The target is a response regulator from Sphingomonas adhaesiva.

Target sequence: MSPFSDALLLIVEDQPLHAKLFAEIARANGIRAVTTGKGREAMNLLATLQPVLVLIDIYLPDADGREIIALMRTDDRTRQIPVVAISALPDHQTVTTTLRAGADSFLAKPVSLRALSDELRRHVPTARPSA

Starting binder sequence: MSLEDLMDLLEQLKDGFGEDYREAAELLIKVIESGSPDPEEVKKEVEEILKNKDPNVRSFMSDFADEIIEIFKKQNQ

Predicted complex (target, then binder):
Amino acid sequence: MSPFSDALLLIVEDQPLHAKLFAEIARANGIRAVTTGKGREAMNLLATLQPVLVLIDIYLPDADGREIIALMRTDDRTRQIPVVAISALPDHQTVTTTLRAGADSFLAKPVSLRALSDELRRHVPTARPSA
Amino acid sequence: MSLEDLMDLLEQLKDGFGEDYREAAELLIKVIESGSPDPEEVKKEVEEILKNKDPNVRSFMSDFADEIIEIFKKQNQ
Repeated sequence: MSPFSDALLLIVEDQPLHAKLFAEIARANGIRAVTTGKGREAMNLLATLQPVLVLIDIYLPDADGREIIALMRTDDRTRQIPVVAISALPDHQTVTTTLRAGADSFLAKPVSLRALSDELRRHVPTARPSA
Repeated sequence: MSLEDLMDLLEQLKDGFGEDYREAAELLIKVIESGSPDPEEVKKEVEEILKNKDPNVRSFMSDFADEIIEIFKKQNQ
């Protein structure tokens, strides 16, 4: 039995420890992950990969994650991809503007491992070791 | 990242990611709780615990240790 599905998670997170943590949570749920720390590279990856879910930090060194989400929603190739936004600044205005940009959900840092696992299973086809 | 944030993540790793993560997470929790870690002793203990672990586990947990050491280093300047 394979613990991994063909499903791909794209992680856009510039802090290396957080990127590694999110990738390890995906692996624990049987999901392949690709990480990038920059918004421009994320857009390139979205053009060449077909992720089934995007985790994106709102604040990136070269971009605002909300702008990336908005661009995804205007492009036929990416408008359907679920997006979970992640931020250390979970004030009401940030959450509101992020959801208005098109995010499907919002997680505050430090990220609950259970909450992230639940979001992965909610948006990704069953990735289990059997059947 | 604050020490409180790191502690929360370490507690989740202790209980949710298997034995290889648990032992290192328990050590690092104790390091934070000590309040005055000796960087050289922390590095030695982490290296010993992770010595025969999966390379991904070693790299991941070593980064945690480095972050903790950095935070205490800044507090003691």

Every structure here, and every verdict on whether a mutation helps, hurts or leaves binding alone, comes from computation rather than measurement.

Problem. The reference is the best design so far, initially the starting binder. What does D to V at position 5, in its first helix, do?

Solution. The mutant is predicted to bind more weakly. D5 only grazes target P110, yet with valine no reliable binding pose emerges. So marginal a contact does not explain the loss.

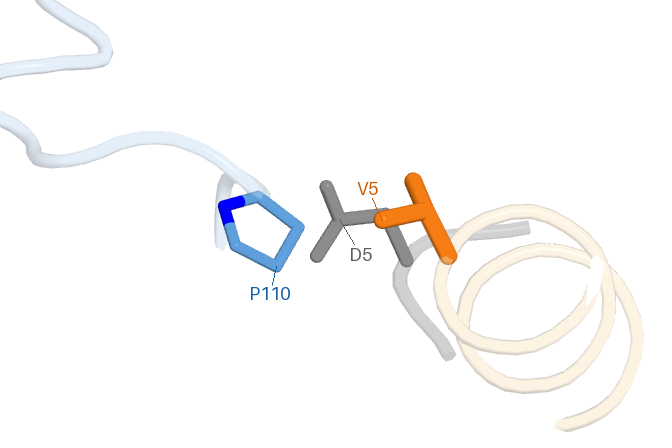
D to V at position 5 near target P110, with the old side chain gray, the new one orange and target residues blue. In every panel, a dashed line is a polar contact in that particular model; a bond that most other predictions lack is treated as absent in the text.

Problem. How does Q to I at position 12, also in the first helix, fare?

Solution. Predicted affinity decreases. Q12 rests against target S112 and L113 and hydrogen-bonds to the L113 backbone, while the mutant has no dependable pose. Isoleucine cannot make that bond, and its branching near the backbone may fit poorly here.

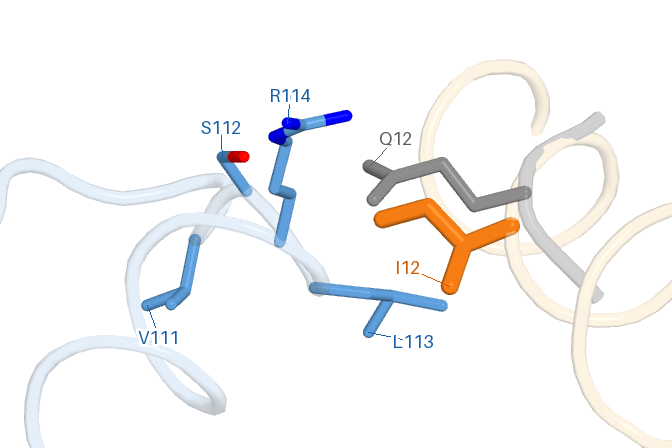
Q to I at position 12, overlaid on the earlier pose, with target V111, S112, L113 and R114.

Problem. What follows from N to R at position 56, in the fourth helix?

Solution. Predicted binding is about the same, so the reference stands. N56 lies at the fringe of target E24 and R27. Arginine packs against R27 but brings two positive charges together, and these effects may cancel.

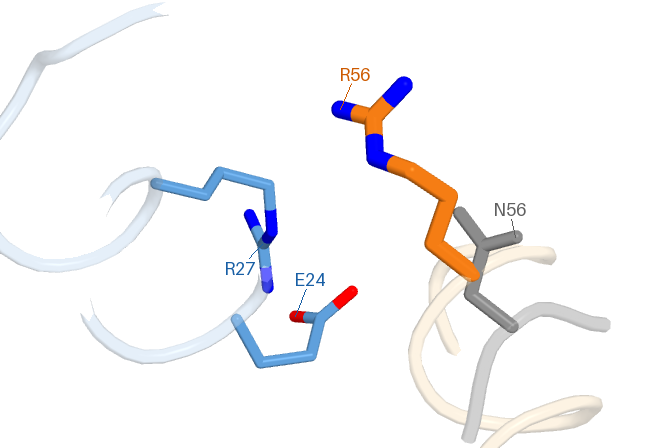
N to R at position 56, with target E24 and R27.

Problem. What is the effect of F to L at position 17, in the first helix?

Solution. The predicted effect is positive, and this mutant becomes the reference. Both side chains lie against target I25 and L113, so the contacts do not explain the gain. Leucine may simply fit this hydrophobic patch more comfortably than a rigid ring.

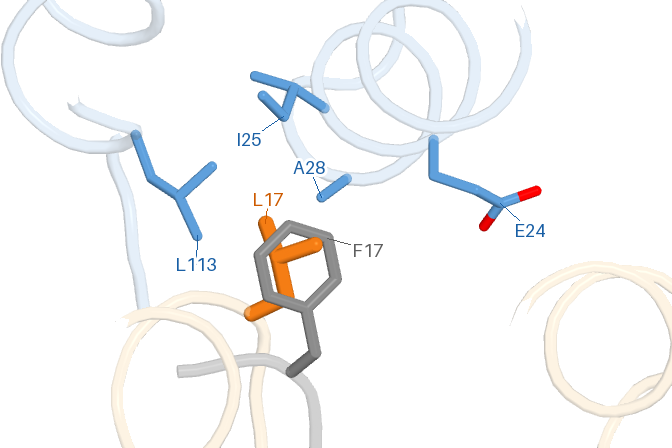
F to L at position 17, with target E24, I25, A28 and L113.

Problem. How does binding respond to D to L at position 63, in the fourth helix?

Solution. The mutation is computed to be unfavorable. D63 lies against target K20 and forms a salt bridge with it, whereas the mutant cannot be placed with confidence. Leucine probably deprives the lysine of a needed charge partner.

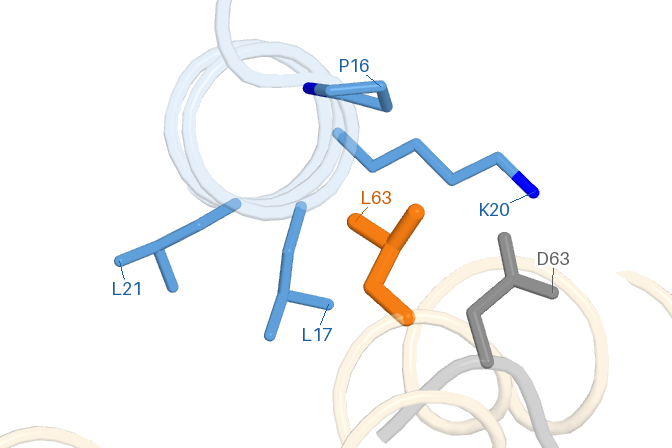
D to L at position 63, overlaid on the earlier pose, with target P16, L17, K20 and L21.

Problem. With leucine now at binder position 17, what does N to R at position 56 do?

Solution. The mutant is predicted to bind more tightly and becomes the reference. N56 touches only target R27. Arginine remains near that like charge, but now also lies along target E24 and forms a salt bridge with it. The bridge, absent in the earlier attempt, plausibly tips the balance: the same mutation can act differently in a different background.

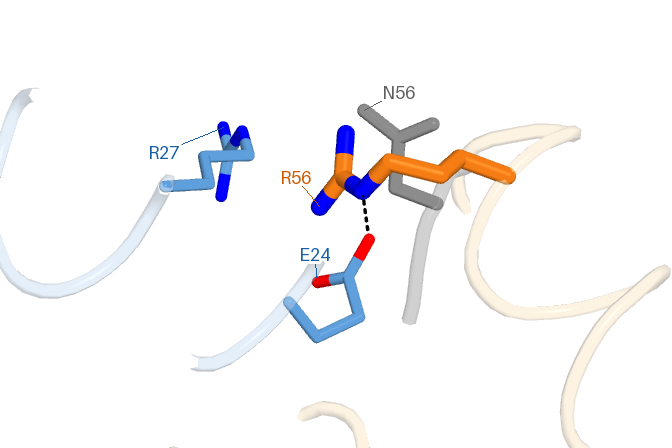
N to R at position 56, with target E24 and R27.

Problem. What happens with R to Q at position 56?

Solution. Predicted affinity decreases. Glutamine still touches target E24, but a hydrogen bond replaces the salt bridge and the contact with target R27 disappears. Escaping the repulsion from R27 apparently does not repay those losses.

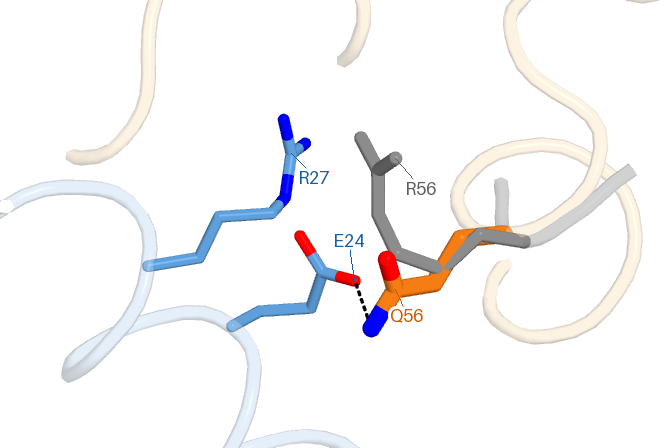
R to Q at position 56, with target E24 and R27.

Problem. How does L to M at position 9, in the first helix, compare?

Solution. The mutation is computed to be favorable and is carried forward. L9 only skims target H18, L21 and P110, while methionine settles against target L17, H18 and L21. Its longer, flexible chain likely reaches a largely nonpolar surface that leucine covers poorly.

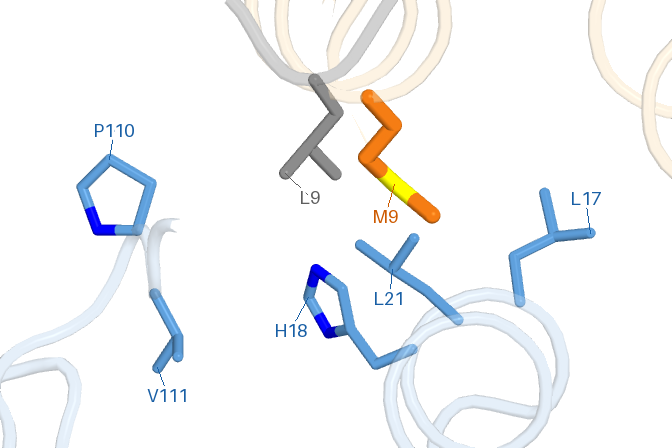
L to M at position 9, with target L17, H18, L21, P110 and V111.

Problem. What comes of R to Y at position 56?

Solution. The predicted effect is negative. Tyrosine leans on target E24 and hydrogen-bonds to the backbone of target K20, but the salt bridge is gone, and binder F60 loses contact with E24. The new bond seems a poor exchange for the charge pair.

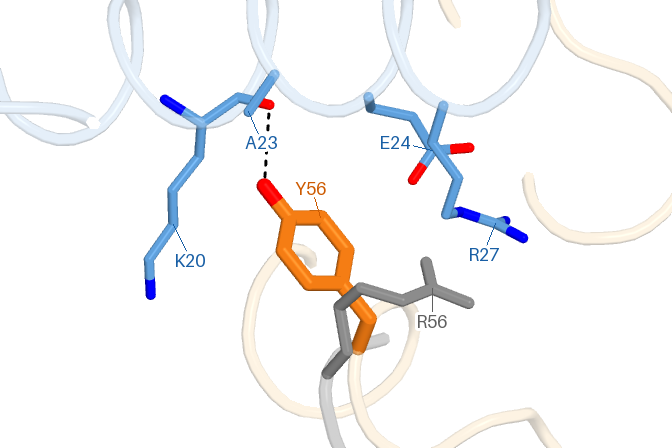
R to Y at position 56, with target K20, A23, E24 and R27.

Problem. What does K to A at position 44, in the third helix, do?

Solution. Predicted affinity is essentially unchanged, and the mutation is not kept. Neither side chain makes lasting contact with the target, which fits a position outside the interface.

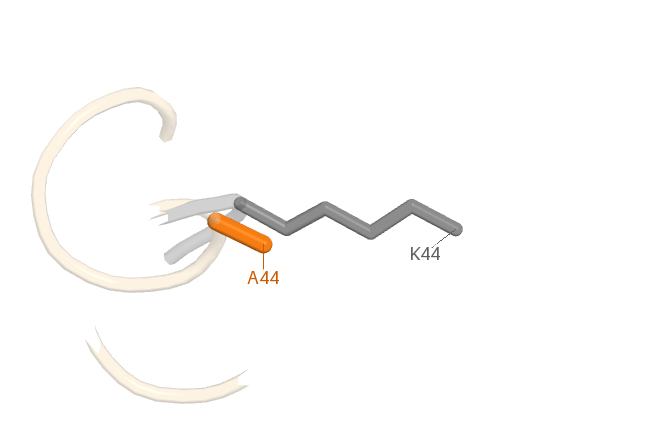
K to A at position 44, with no target residue near enough to draw.

Problem. What results from combining Y to F at position 21, in the second helix, with F to I at position 64, in the fourth?

Solution. The double mutant is predicted to bind more tightly, and both mutations enter the reference. Binder F21 keeps the ring contact with target E24 but gives up tyrosine's hydrogen bond to it. I64 touches target L17, as F64 did. The contacts reveal no clear source for the gain, and neither mutation can be credited alone.

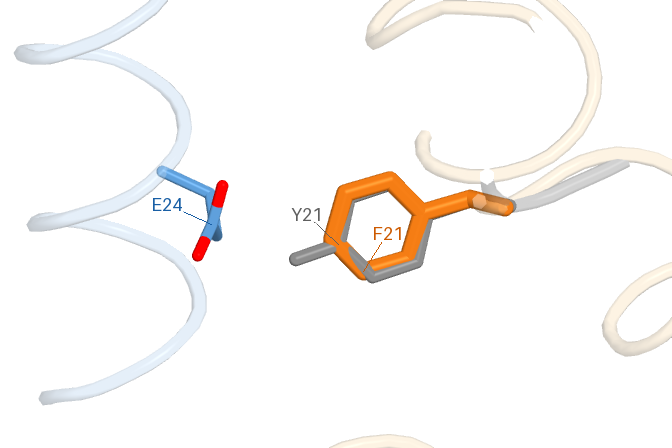
Y to F at position 21, with target E24.

Problem. How does Q to L at position 12 fare?

Solution. The predicted effect is neutral, so Q12 stays. In the reference it touches target S112 and hydrogen-bonds to the backbone of target V111 and L113. Leucine instead nestles against target L21 and L113, while binder L17 loses its contact with L113. Hydrophobic packing appears roughly to compensate for the lost bonds.

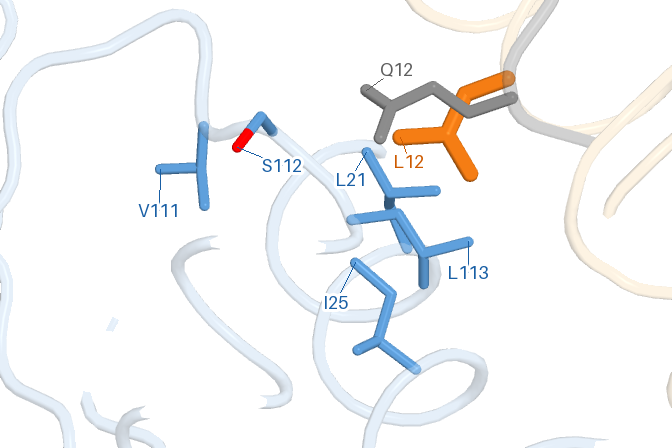
Q to L at position 12, with target L21, I25, V111, S112 and L113.

Problem. What if Q to L at position 12 comes together with D to K at position 63?

Solution. Predicted affinity decreases sharply. No trustworthy pose remains in place of the one with Q12's hydrogen bonds and D63's salt bridge. Since the leucine alone is neutral, suspicion falls on K63, which would set a positive charge against target K20, though the mutations could also interact.

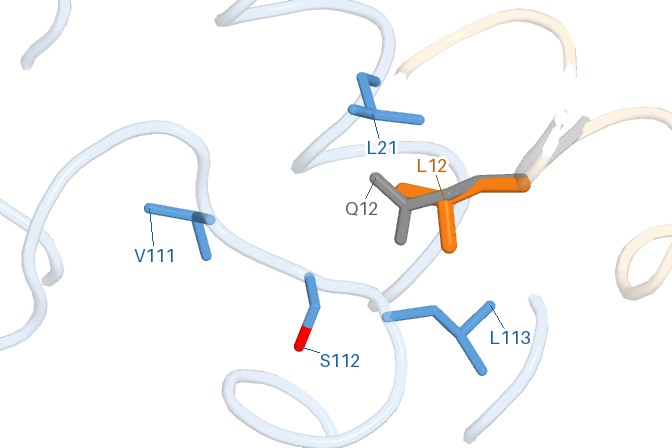
Q to L at position 12, overlaid on the earlier pose, with target L21, V111, S112 and L113.

Problem. What is the effect of R to E at position 56?

Solution. The mutant is predicted to bind more weakly. Arginine's packing and salt bridge give way to a negative charge beside target E24. Glutamate might have paired with target R27, but no such pair forms, suggesting that E24 governs the charge preferred here.

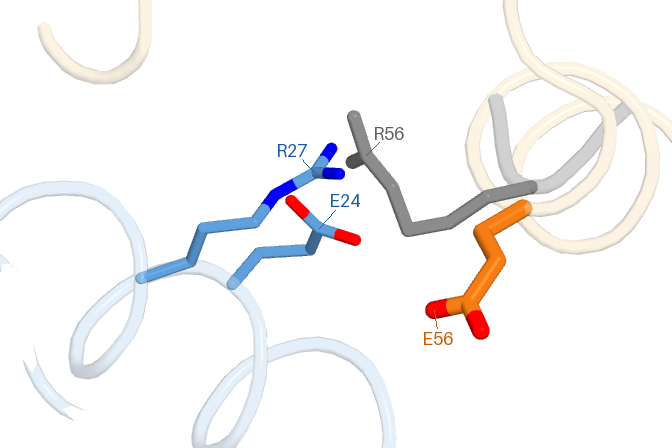
R to E at position 56, with target E24 and R27.

Problem. What follows from F to L at position 60, in the fourth helix?

Solution. The mutation is computed to be unfavorable. F60 spans target L17, K20, L21 and E24, whereas leucine reaches only K20. Binder L17 also loses contact with target E24. The broad ring seems necessary to cover this stretch of target helix.

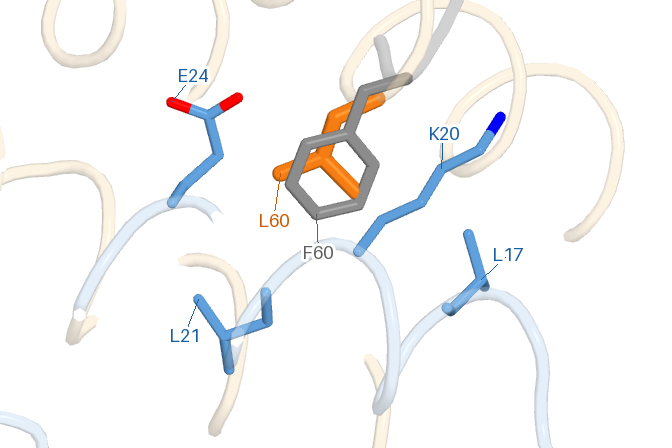
F to L at position 60, with target L17, K20, L21 and E24.

Problem. How does Q to Y at position 12 compare?

Solution. The predicted effect is negative. Tyrosine trades glutamine's backbone hydrogen bonds for packing against target L21 and L113, and binder L17 loses L113. Leucine makes the same trade without penalty, so contacts alone do not explain the difference. The ring may be too bulky.

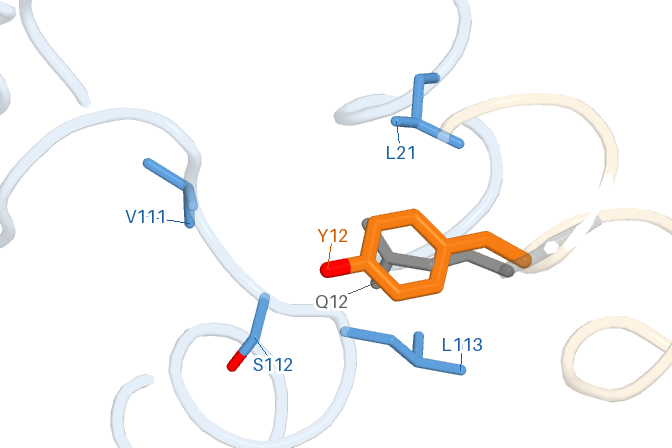
Q to Y at position 12, with target L21, V111, S112 and L113.

Problem. What does E to I at position 67, in the fourth helix, do?

Solution. The mutant is predicted to bind far more weakly, and its pose is uncertain. E67 rests against target L17, which might seem to suit isoleucine. That contact does not account for so large a loss, though glutamate's reach or charge may matter.

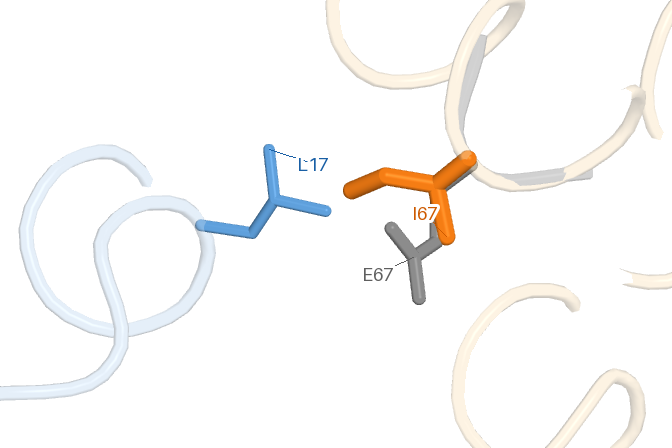
E to I at position 67, overlaid on the earlier pose, with target L17.

Problem. What happens with R to W at position 56?

Solution. Predicted affinity decreases greatly, and no convincing pose is found. Tryptophan cannot reproduce the salt bridge to target E24, and its large ring may fit badly where arginine lies against E24 and R27.

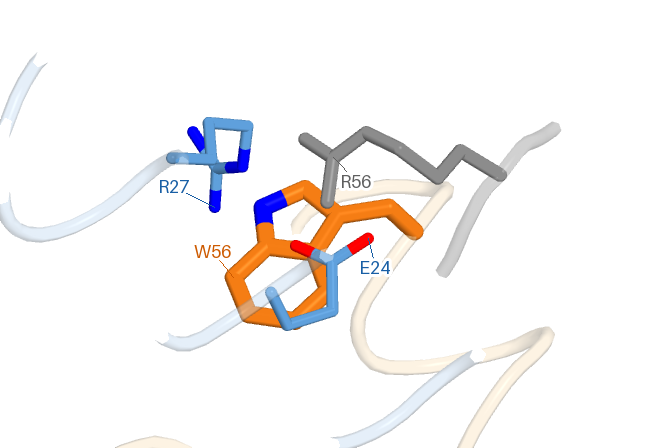
R to W at position 56, with target E24 and R27.

The best design overall is the last reference, carrying M9, L17, F21, R56 and I64. It is predicted to bind far more tightly than the starting binder, with a confidently modelled interface.

Final binder sequence: MSLEDLMDMLEQLKDGLGEDFREAAELLIKVIESGSPDPEEVKKEVEEILKNKDPRVRSFMSDIADEIIEIFKKQNQ

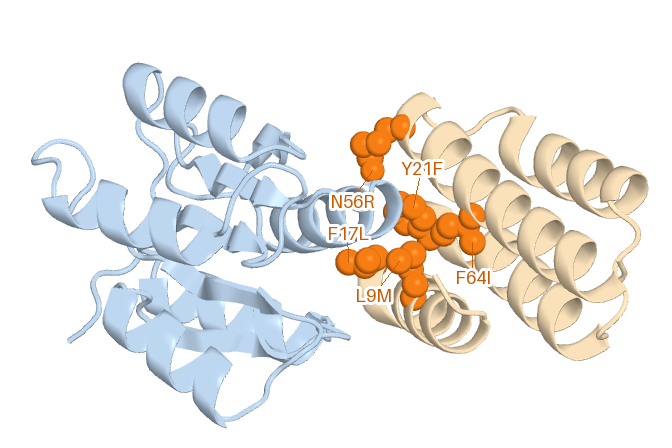
The final complex, with the target pale blue, the binder pale orange and side chains that differ from the start as orange spheres.

The predictions favor a binder that covers the target's nonpolar patch of L17, L21, I25 and L113 with well-fitted side chains: flexible methionine at binder position 9, leucine at 17 and a broad phenylalanine at 60. F21 and I64 are favored as a pair. At position 12, glutamine bonds to the backbone of the target loop, and leucine does about as well.

They also favor complementary charges along the target helix, with binder D63 facing target K20 and binder R56 facing target E24. They disfavor uncharged or oppositely charged replacements for those two residues, isoleucine or tyrosine at 12, and leucine at 60. Binder D5 and E67 are best left in place, since hydrophobic replacements lower predicted affinity despite these residues' modest contacts.